A minibinder against the ribosome maturation factor RimM

The binder covers a patch near the C-terminus of RimM, a ribosome maturation factor from Actinomycetota. Leucines and prolines from strands, loops and short helical segments form a nonpolar floor, bordered by acidic side chains, an asparagine and an arginine. The structures and effects described here all come from computation, and none has been checked by experiment.

Target sequence: MSSSSTDTAMSGSSAEPPTGARAFLEVGRIEKPHGVRGDVIVRLTTNRVERLAPGAVLHTPTGTLEVVASKSHHDRYLVTFAGVKGREGADELRGYSLWAPPLDDPDELWVHDLIGAEVVDAGGVHRGKVVEVLANPASDLLELDTGALVPVRFVTGVVARERVDVDVPDGLFELA

Starting binder, 80 residues: MTKKEIASEFLKIVAKKYGKELEEEAKKDISVKEFYDYLIKNSKDEDLKKALKEAKKDPELREIKYDLLYIMILIYKRKQ

A model of the two together, with the target as the first chain:
Amino acid sequence: MSSSSTDTAMSGSSAEPPTGARAFLEVGRIEKPHGVRGDVIVRLTTNRVERLAPGAVLHTPTGTLEVVASKSHHDRYLVTFAGVKGREGADELRGYSLWAPPLDDPDELWVHDLIGAEVVDAGGVHRGKVVEVLANPASDLLELDTGALVPVRFVTGVVARERVDVDVPDGLFELA
Amino acid sequence: MTKKEIASEFLKIVAKKYGKELEEEAKKDISVKEFYDYLIKNSKDEDLKKALKEAKKDPELREIKYDLLYIMILIYKRKQ
């Protein structure tokens, strides 16, 4: 009898992990169905694409989902979850936050630590605030309120929600 | 020369010389990797082709050049 000893339903909130603070972090969000076979579009909120590798288990408000396949799809990801069939099955997942325990990787960057932070370059120049993190196969991109795009590979330091230090090639901020 | 310096030179080459090619590819829905390979095969500028081929030999530098090329494509798409 595993009648859902899901205290998670009683203790959790729509925006928080099913367990205690910092035990799980938001790694993405299901935005919408794609196609008719049960695939969904996912926005990843971490720079680690292995969060969507086959076999990955992601937590939602209603339970867990196992990734069967994933691939980049513009600035998002197209994901197949085990047991999710048809557009109706995919539509039931619309809007769900995806959560996972922290990876043991000190270089992993969390979108919630980046959004709103001021970007400062190696010369000490303030370049703008992070408003979005865009998925990209090679390296996710910080989008600044100026329209500038900064690959996360150039991040050298983060003070959560306050500052992101970057060391970028010359001319990057002048592309716009 | 450091990888940052190499990336800076690459950025200048692509931004200054190949805006037209980037604009044409920005209209297409192809991956940056496909566009990178397209430029290696089809660009008429031998300096660009050499820079792209040299980056292919160093995975980290290749990924940096992919990022820079993708950013330029996104900027061009947003201007249309």
């Amino acid at each position: 009898m595993s009648s859902s000893s899901t205290d998670t339903a009683m203790s959790g909130s729509s925006a928080e992990p099913p367990t205690g603070a910092r035990a799980f972090l938001e790694v993405g969000r299901i935005e919408k169905p794609h196609g008719v076979r049960g695939d969904v579009i996912v926005r990843l909120t971490t720079n680690r694409v292995e969060r969507l590798a086959p076999g990955a288990v992601l937590h939602t408000p209603t339970g867990t989902l196992e990734v069967v396949a994933s691939k980049s799809h513009h600035d998002r990801y197209l994901v197949t979850f085990a047991g999710v069939k048809g557009r109706e099955g995919a539509d039931e997942l619309r809007g769900y936050s995806l959560w996972a325990p922290p990876l043991d990787d000190p270089d992993e960057l969390w979108v919630h630590d980046l959004i709103g932070a001021e970007v400062v370059d190696a010369g000490g120049v303030h370049r703008g605030k992070v408003v979005e993190v865009l998925a990209n196969p090679a390296s996710d991109l910080l989008e600044l309120d100026t329209g500038a795009l900064v690959p996360v590979r150039f991040v050298t330091g983060v003070v959560a929600r306050e500052r992101v230090d970057v060391d970028v090639p010359d001319g990057l901020f002048e592309l716009a | 020369m450091t990888k940052k310096e190499i990336a800076s030179e690459f950025l200048k080459i692509v931004a200054k010389k190949y805006g037209k090619e980037l604009e044409e590819e920005a209209k297409k829905d192809i991956s940056v990797k496909e566009f990178y390979d397209y430029l290696i095969k089809n660009s008429k500028d031998e300096d660009l082709k050499k820079a792209l081929k040299e980056a292919k030999k160093d995975p980290e530098l290749r990924e940096i050049k992919y990022d820079l090329l993708y950013i330029m494509i996104l900027i061009y798409k947003r201007k249309q």

Two binder helices meet this surface. Helix 1 lays Lys4, Ala7, Ser8 and Leu11 along the target segment from Asp167 to Leu175. Helix 4, with contacts running from Ile64 to Arg78, crosses the target's Leu141, Leu149 and Pro151 and reaches Arg153 on one side and Glu143 on the other. Each mutant is made from, and compared with, the best design so far, called the parent. All mutations are in the binder.

1. I75V is predicted to weaken binding. In the parent, Ile75 of helix 4 rests against the target's last two residues, Leu175 and Ala176. Valine keeps the branched shape but is one carbon shorter, and it loses Leu175 and only grazes Ala176. The position appears to need a side chain long enough to reach the nonpolar surface opposite. The parent is retained.

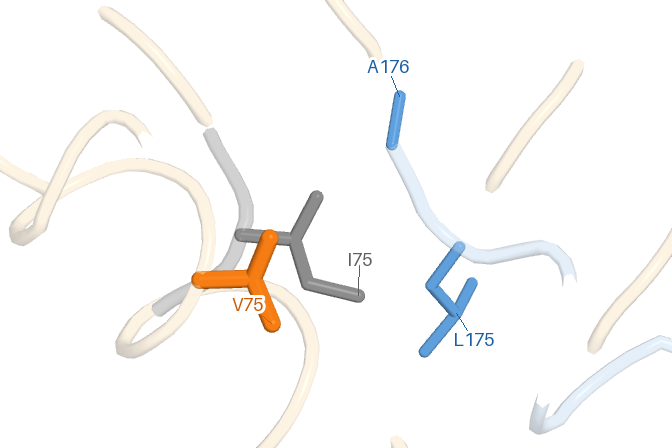
The I75V site beside target Leu175 and Ala176, with the old side chain in gray, the new one in orange and target residues in blue. Only one of the repeated predictions is pictured each time, with dashes for its possible hydrogen bonds; the text follows the consensus of the predictions, so the two can differ.

2. With D67R, predicted affinity decreases sharply. Asp67 in helix 4 has an unusually rich set of target partners: it forms a salt bridge with Arg153, hydrogen-bonds to Asn136 and to the backbone of Ser139, and lies against Pro151. The mutant cannot be placed reliably on the target, so its contacts are unknown. A short carboxylate can accept hydrogen bonds from several directions while pairing with a cation. Arginine is a long, positively charged donor, and it probably both dismantles this network and repels Arg153. The mutation is dropped.

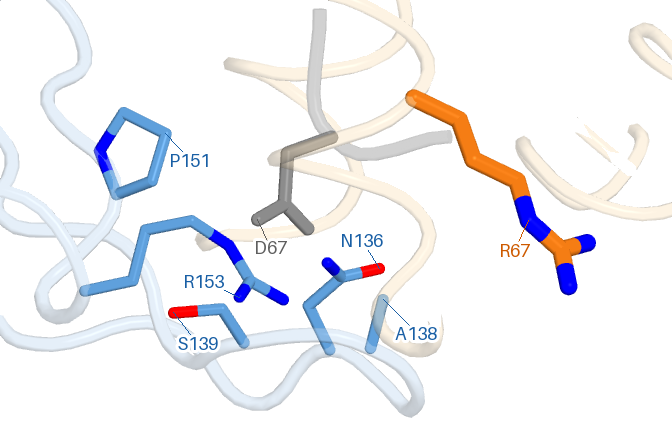
D67R laid onto the parent's pose, with target Asn136, Ala138, Ser139, Pro151 and Arg153.

3. The pair L11A and Y70I is strongly disfavored by the calculation. Leu11 of helix 1 normally nestles against the target's Gly171, Leu172 and Leu175, while Tyr70 of helix 4 covers its Asn136 and Leu141. No dependable bound arrangement emerges for the mutant. Alanine removes most of the leucine side chain, and isoleucine lacks the broad face of an aromatic ring, so both helices may lose packing at once. The damage cannot be divided between the two mutations, and neither is kept.

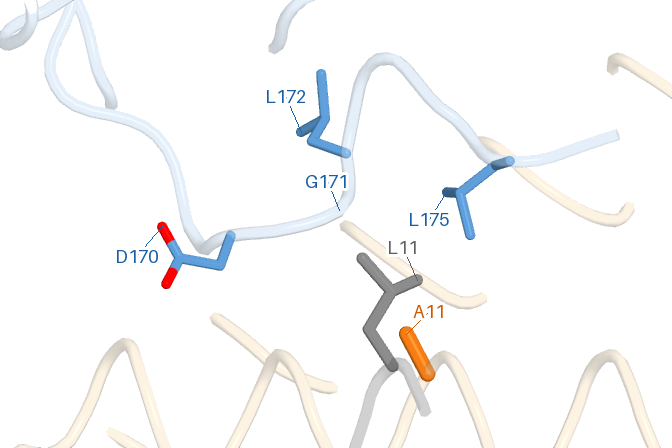
The L11A site with target Asp170, Gly171, Leu172 and Leu175.

4. M1P scores above the parent. Neither methionine nor proline makes lasting contact with the target from this N-terminal loop position, and the only change noted at the interface is that binder Lys4 stops leaning on target Pro169. The contacts therefore do not explain the gain. Proline may restrain the backbone just ahead of helix 1, but that is conjecture. This mutant becomes the parent.

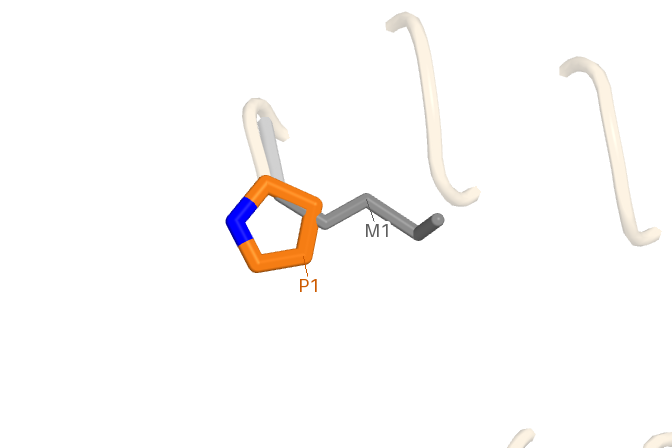
The M1P site, with no target residue near enough to be drawn.

5. Together, E25M and I75L are predicted to strengthen binding. Position 25, in helix 1, stays clear of the target with either side chain. At position 75, leucine keeps the contact with target Leu175 and exchanges Ala176 for Leu149. Leucine is the same size as isoleucine but branches farther from the backbone, which may let it span the two target leucines. This fits the poor showing of the shorter valine, although an indirect contribution from Met25 cannot be excluded. Both mutations are carried forward.

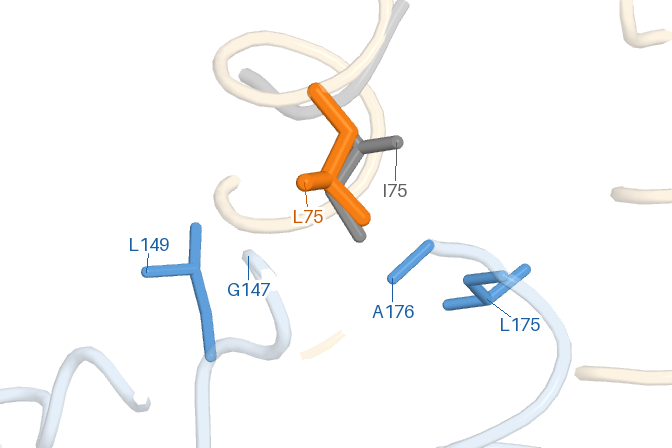
I75L among target Gly147, Leu149, Leu175 and Ala176.

6. Combining K4H with E63Q is expected to hurt binding. Lys4 in helix 1 forms a salt bridge with target Asp167, whereas the shorter, mostly uncharged histidine sits against Pro169 instead. Glu63 in helix 4 only brushes the target's Ala138 and Arg153, and glutamine packs against that arginine without offering a negative charge. Each mutation thus removes a charge that complements a target neighbor. The lost salt bridge is a plausible cause, but the two effects are not separated. The parent stands.

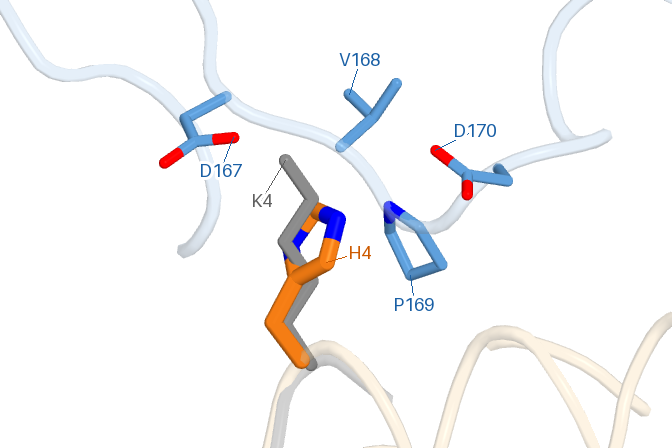
K4H next to target Asp167, Val168, Pro169 and Asp170.

7. K4E with A7R scores far below the parent. The parent uses Lys4 to pair with target Asp167 and Ala7, a turn farther along helix 1, to touch Pro169. The calculation finds no convincing way to dock the mutant. Glutamate would bring a negative charge to a loop that already carries the target's Asp167 and Asp170, and arginine would put a charged group at a nonpolar contact. Either could be responsible, and both are discarded.

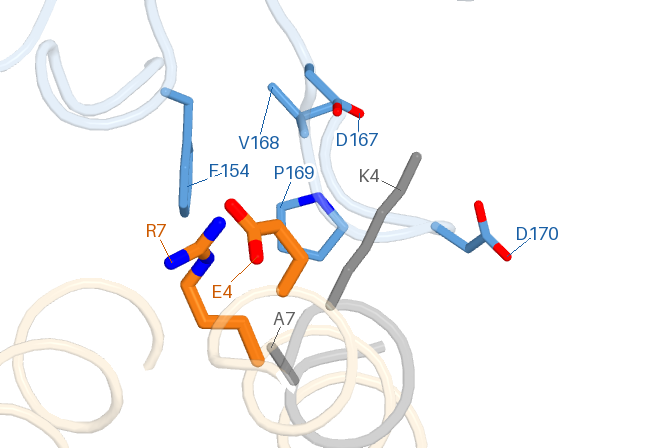
K4E and A7R with target Phe154, Asp167, Val168, Pro169 and Asp170.

8. Predicted affinity increases with S8T and K65F. Like serine, threonine at position 8 of helix 1 hydrogen-bonds to the backbone of target Asp170 and packs against that residue; it preserves the hydroxyl and adds a methyl group. Position 65 in helix 4 has no persistent target contact as lysine or phenylalanine. Since the partners are unchanged, the source of the improvement is unclear. A snugger fit of Thr8 and an effect of Phe65 within the binder are both possible. The double mutant is the new parent.

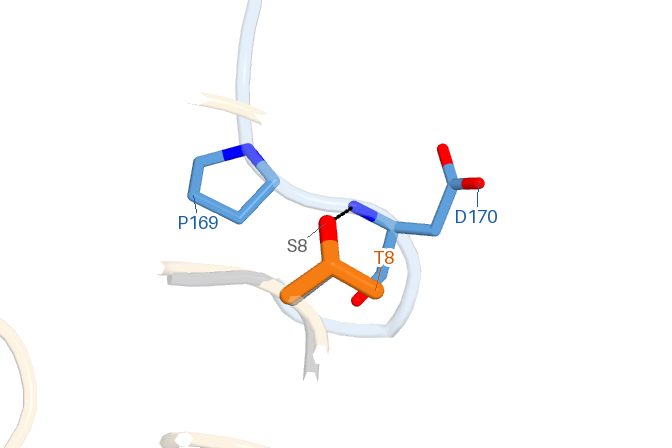
S8T beside target Pro169 and Asp170.

9. L74I leaves predicted affinity essentially unchanged. Both isomers pack against target Leu149 from helix 4. This contact seems to need nonpolar bulk without much regard to where the side chain branches. With nothing gained, Leu74 stays.

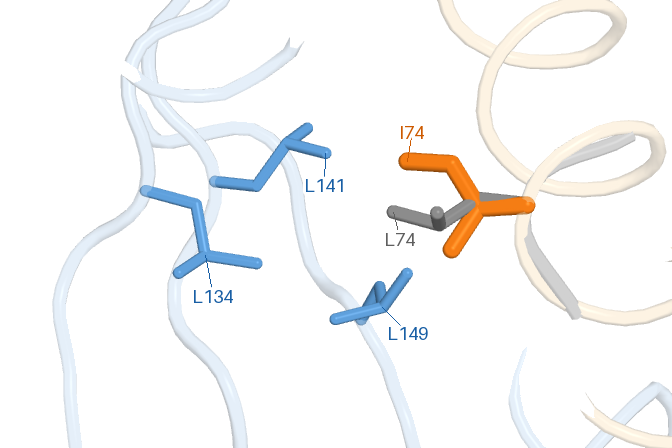
L74I facing target Leu134, Leu141 and Leu149.

10. R78E is disfavored by the calculation. Arg78, near the end of helix 4, forms a salt bridge with target Glu143, while glutamate finds no stable partner on the target. The reversal removes an attraction and may add repulsion between two carboxylates. As a single mutation, it gives direct evidence that charge pairing at this edge of the site matters in the model. Arg78 is kept.

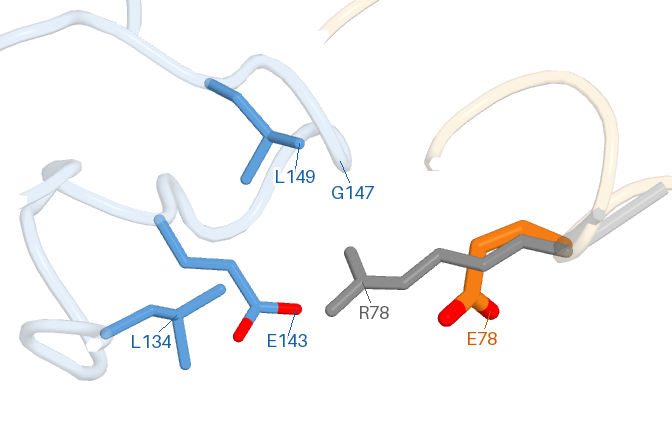
R78E with target Leu134, Glu143, Gly147 and Leu149.

11. I30G and I73L together score about level with the parent. Position 30 lies in a loop and position 73 in helix 4, and neither engages the target before or after mutation. The neutral result is consistent with their lying outside the interface. They are not adopted.

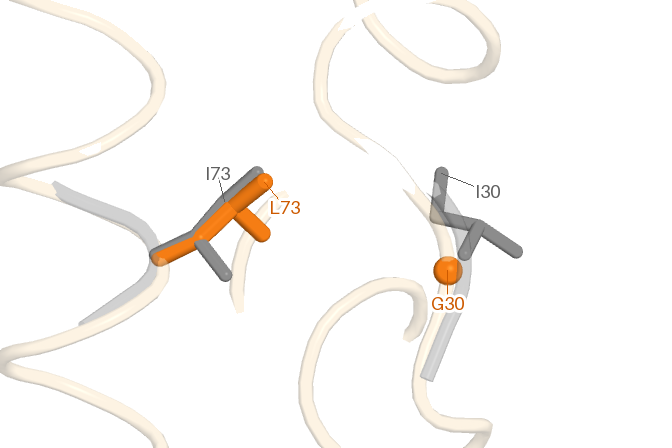
The I30G and I73L sites, with no target residue close enough to be drawn.

12. L68I is expected neither to help nor to hurt. Leu68 of helix 4 packed on target Pro169 in the starting design, but in the current parent it merely skims Leu172. Isoleucine gives up even that touch at no evident cost, which suggests that the direct contact contributes little. The parent is unchanged.

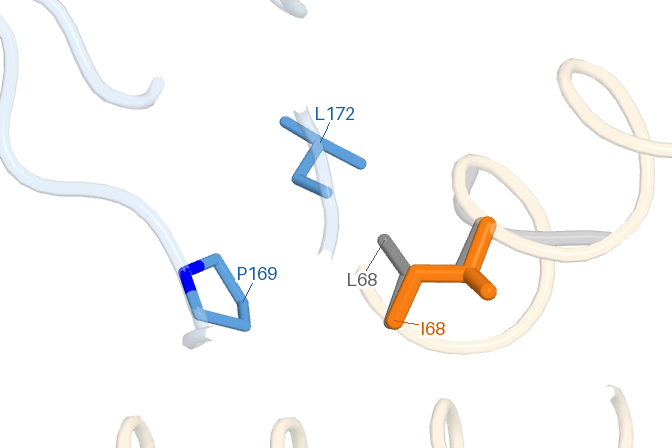
L68I near target Pro169 and Leu172.

13. D67H with L68R is predicted to weaken binding greatly. The binder adopts a different pose, and position 67 loses its links to the target's Asn136, Ser139, Pro151 and Arg153. His67 lies instead against target Leu149 and Leu175. Arg68, replacing a leucine that had only a glancing contact with target Leu172, hydrogen-bonds to Asn136 and the backbone of Ala135 and packs on Leu141. These new interactions belong to a displaced binder and evidently do not make up for the old ones. Loss of the carboxylate is a likely cause, given mutant 2, though Arg68 may share the blame. Both mutations are set aside.

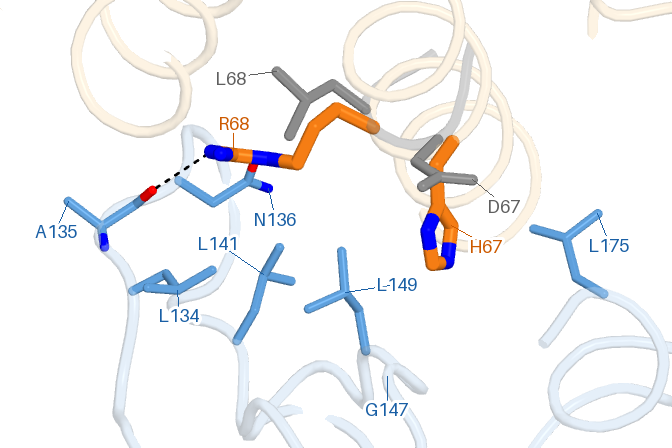
D67H and L68R with the parent laid onto the new pose, alongside target Leu134, Ala135, Asn136, Leu141, Gly147, Leu149 and Leu175.

14. A7Y makes no appreciable difference to predicted binding. Tyrosine keeps alanine's contact with target Pro169 and extends to Phe154. Its neighbors in helix 1 adjust: Thr8 and Leu11 now touch target Pro169, Lys4 loses a contact it had regained with that proline, and Thr8 loses its hydrogen bond to the Asp170 backbone. The gains and losses may simply cancel. There is clearly room for a large residue here, so bulk alone is unlikely to explain the result of mutant 7. Ala7 remains.

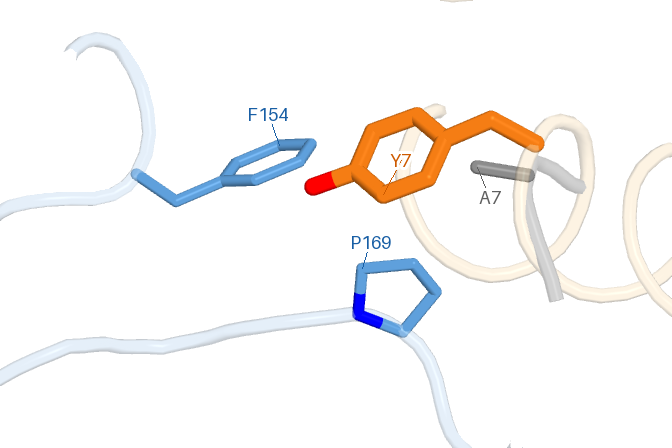
A7Y with target Phe154 and Pro169.

15. The mutant carrying S43A and I71V scores much the same as the parent. Position 43 is in a loop and has no sustained target contact in either form. Ile71, in the middle of the binding face of helix 4, touches the target's Leu141, Leu149, Pro151 and Leu172, and valine retains only Leu149 and Pro151. Unless S43A masks a loss, this central position tolerates the shortening that was costly at position 75. Neither mutation is taken up.

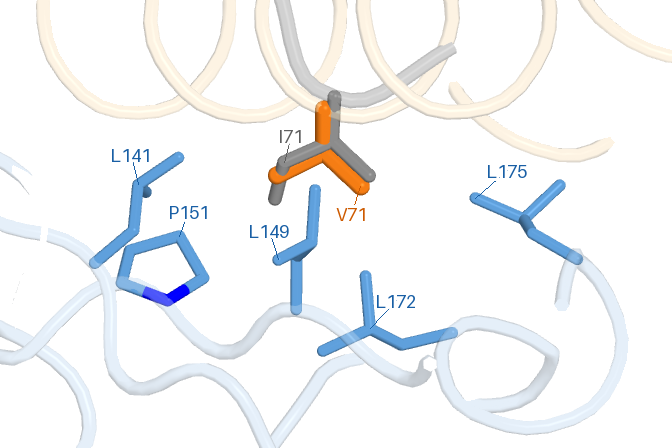
I71V surrounded by target Leu141, Leu149, Pro151, Leu172 and Leu175.

16. For I64L with L68A, predicted affinity falls steeply. In the parent, Ile64 of helix 4 packs against the target's Arg153 and Phe154, and Leu68 lightly touches Leu172. The mutant's position on the target is too uncertain to assign contacts. Leucine may fit the Phe154 surface less well than isoleucine. Alternatively, alanine at 68 may leave a gap that the full-sized isoleucine of mutant 12 did not. The pair does not distinguish these explanations, and the parent is retained.

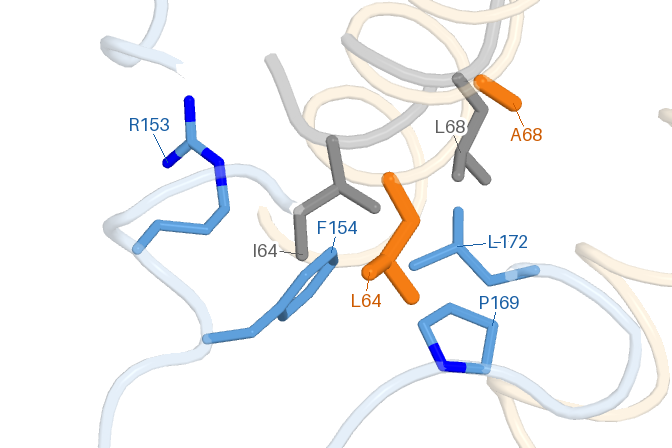
I64L and L68A with target Arg153, Phe154, Pro169 and Leu172.

The best design overall is mutant 8, which carries M1P, S8T, E25M, K65F and I75L. It scores far above the starting binder, and its interface is predicted with confidence. Of the mutated residues, only Thr8 and Leu75 make steady contact with the target.

Final binder: PTKKEIATEFLKIVAKKYGKELEEMAKKDISVKEFYDYLIKNSKDEDLKKALKEAKKDPELREIFYDLLYIMILLYKRKQ

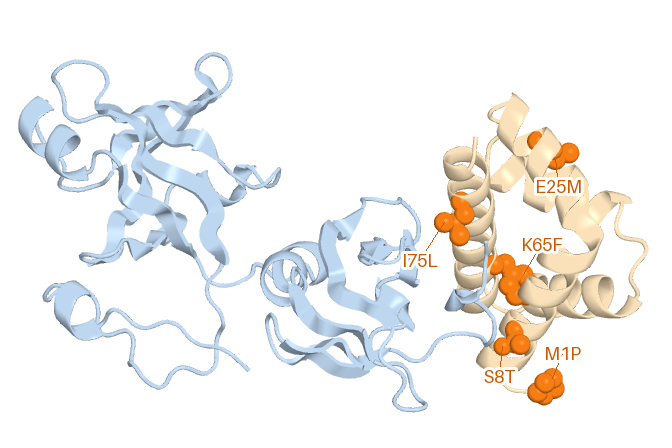
The final complex, with the target in pale blue, the binder in pale orange and side chains that differ from the start as orange spheres.

For this surface of RimM, the predictions favor a nonpolar center bordered by matched charges. The clearest preference is for aspartate at binder position 67, where it joins the target's Asn136, Ser139 and Arg153. Arg78 is favored opposite target Glu143. Paired mutations also support Lys4 opposite target Asp167 and Glu63, which in the final model forms its own salt bridge with Arg153. A small hydroxyl side chain at position 8 suits the backbone of target Asp170.

Between these polar contacts, binder Leu11, Ile64, Tyr70, Ile71, Met72, Leu74 and Leu75 cover the target's leucines, Pro151 and Phe154. Position 75 appears to need the reach of leucine or isoleucine, whereas 68 and 74 accept either isomer, 71 tolerates valine and 7 accommodates tyrosine, all without predicted gain. The calculations argue against replacing Asp67, reversing the charges at the rim, or shrinking position 75. Leu11, Ile64 and Tyr70 are also best preserved, as is the bulk of Leu68, although the evidence for each comes only from double mutants.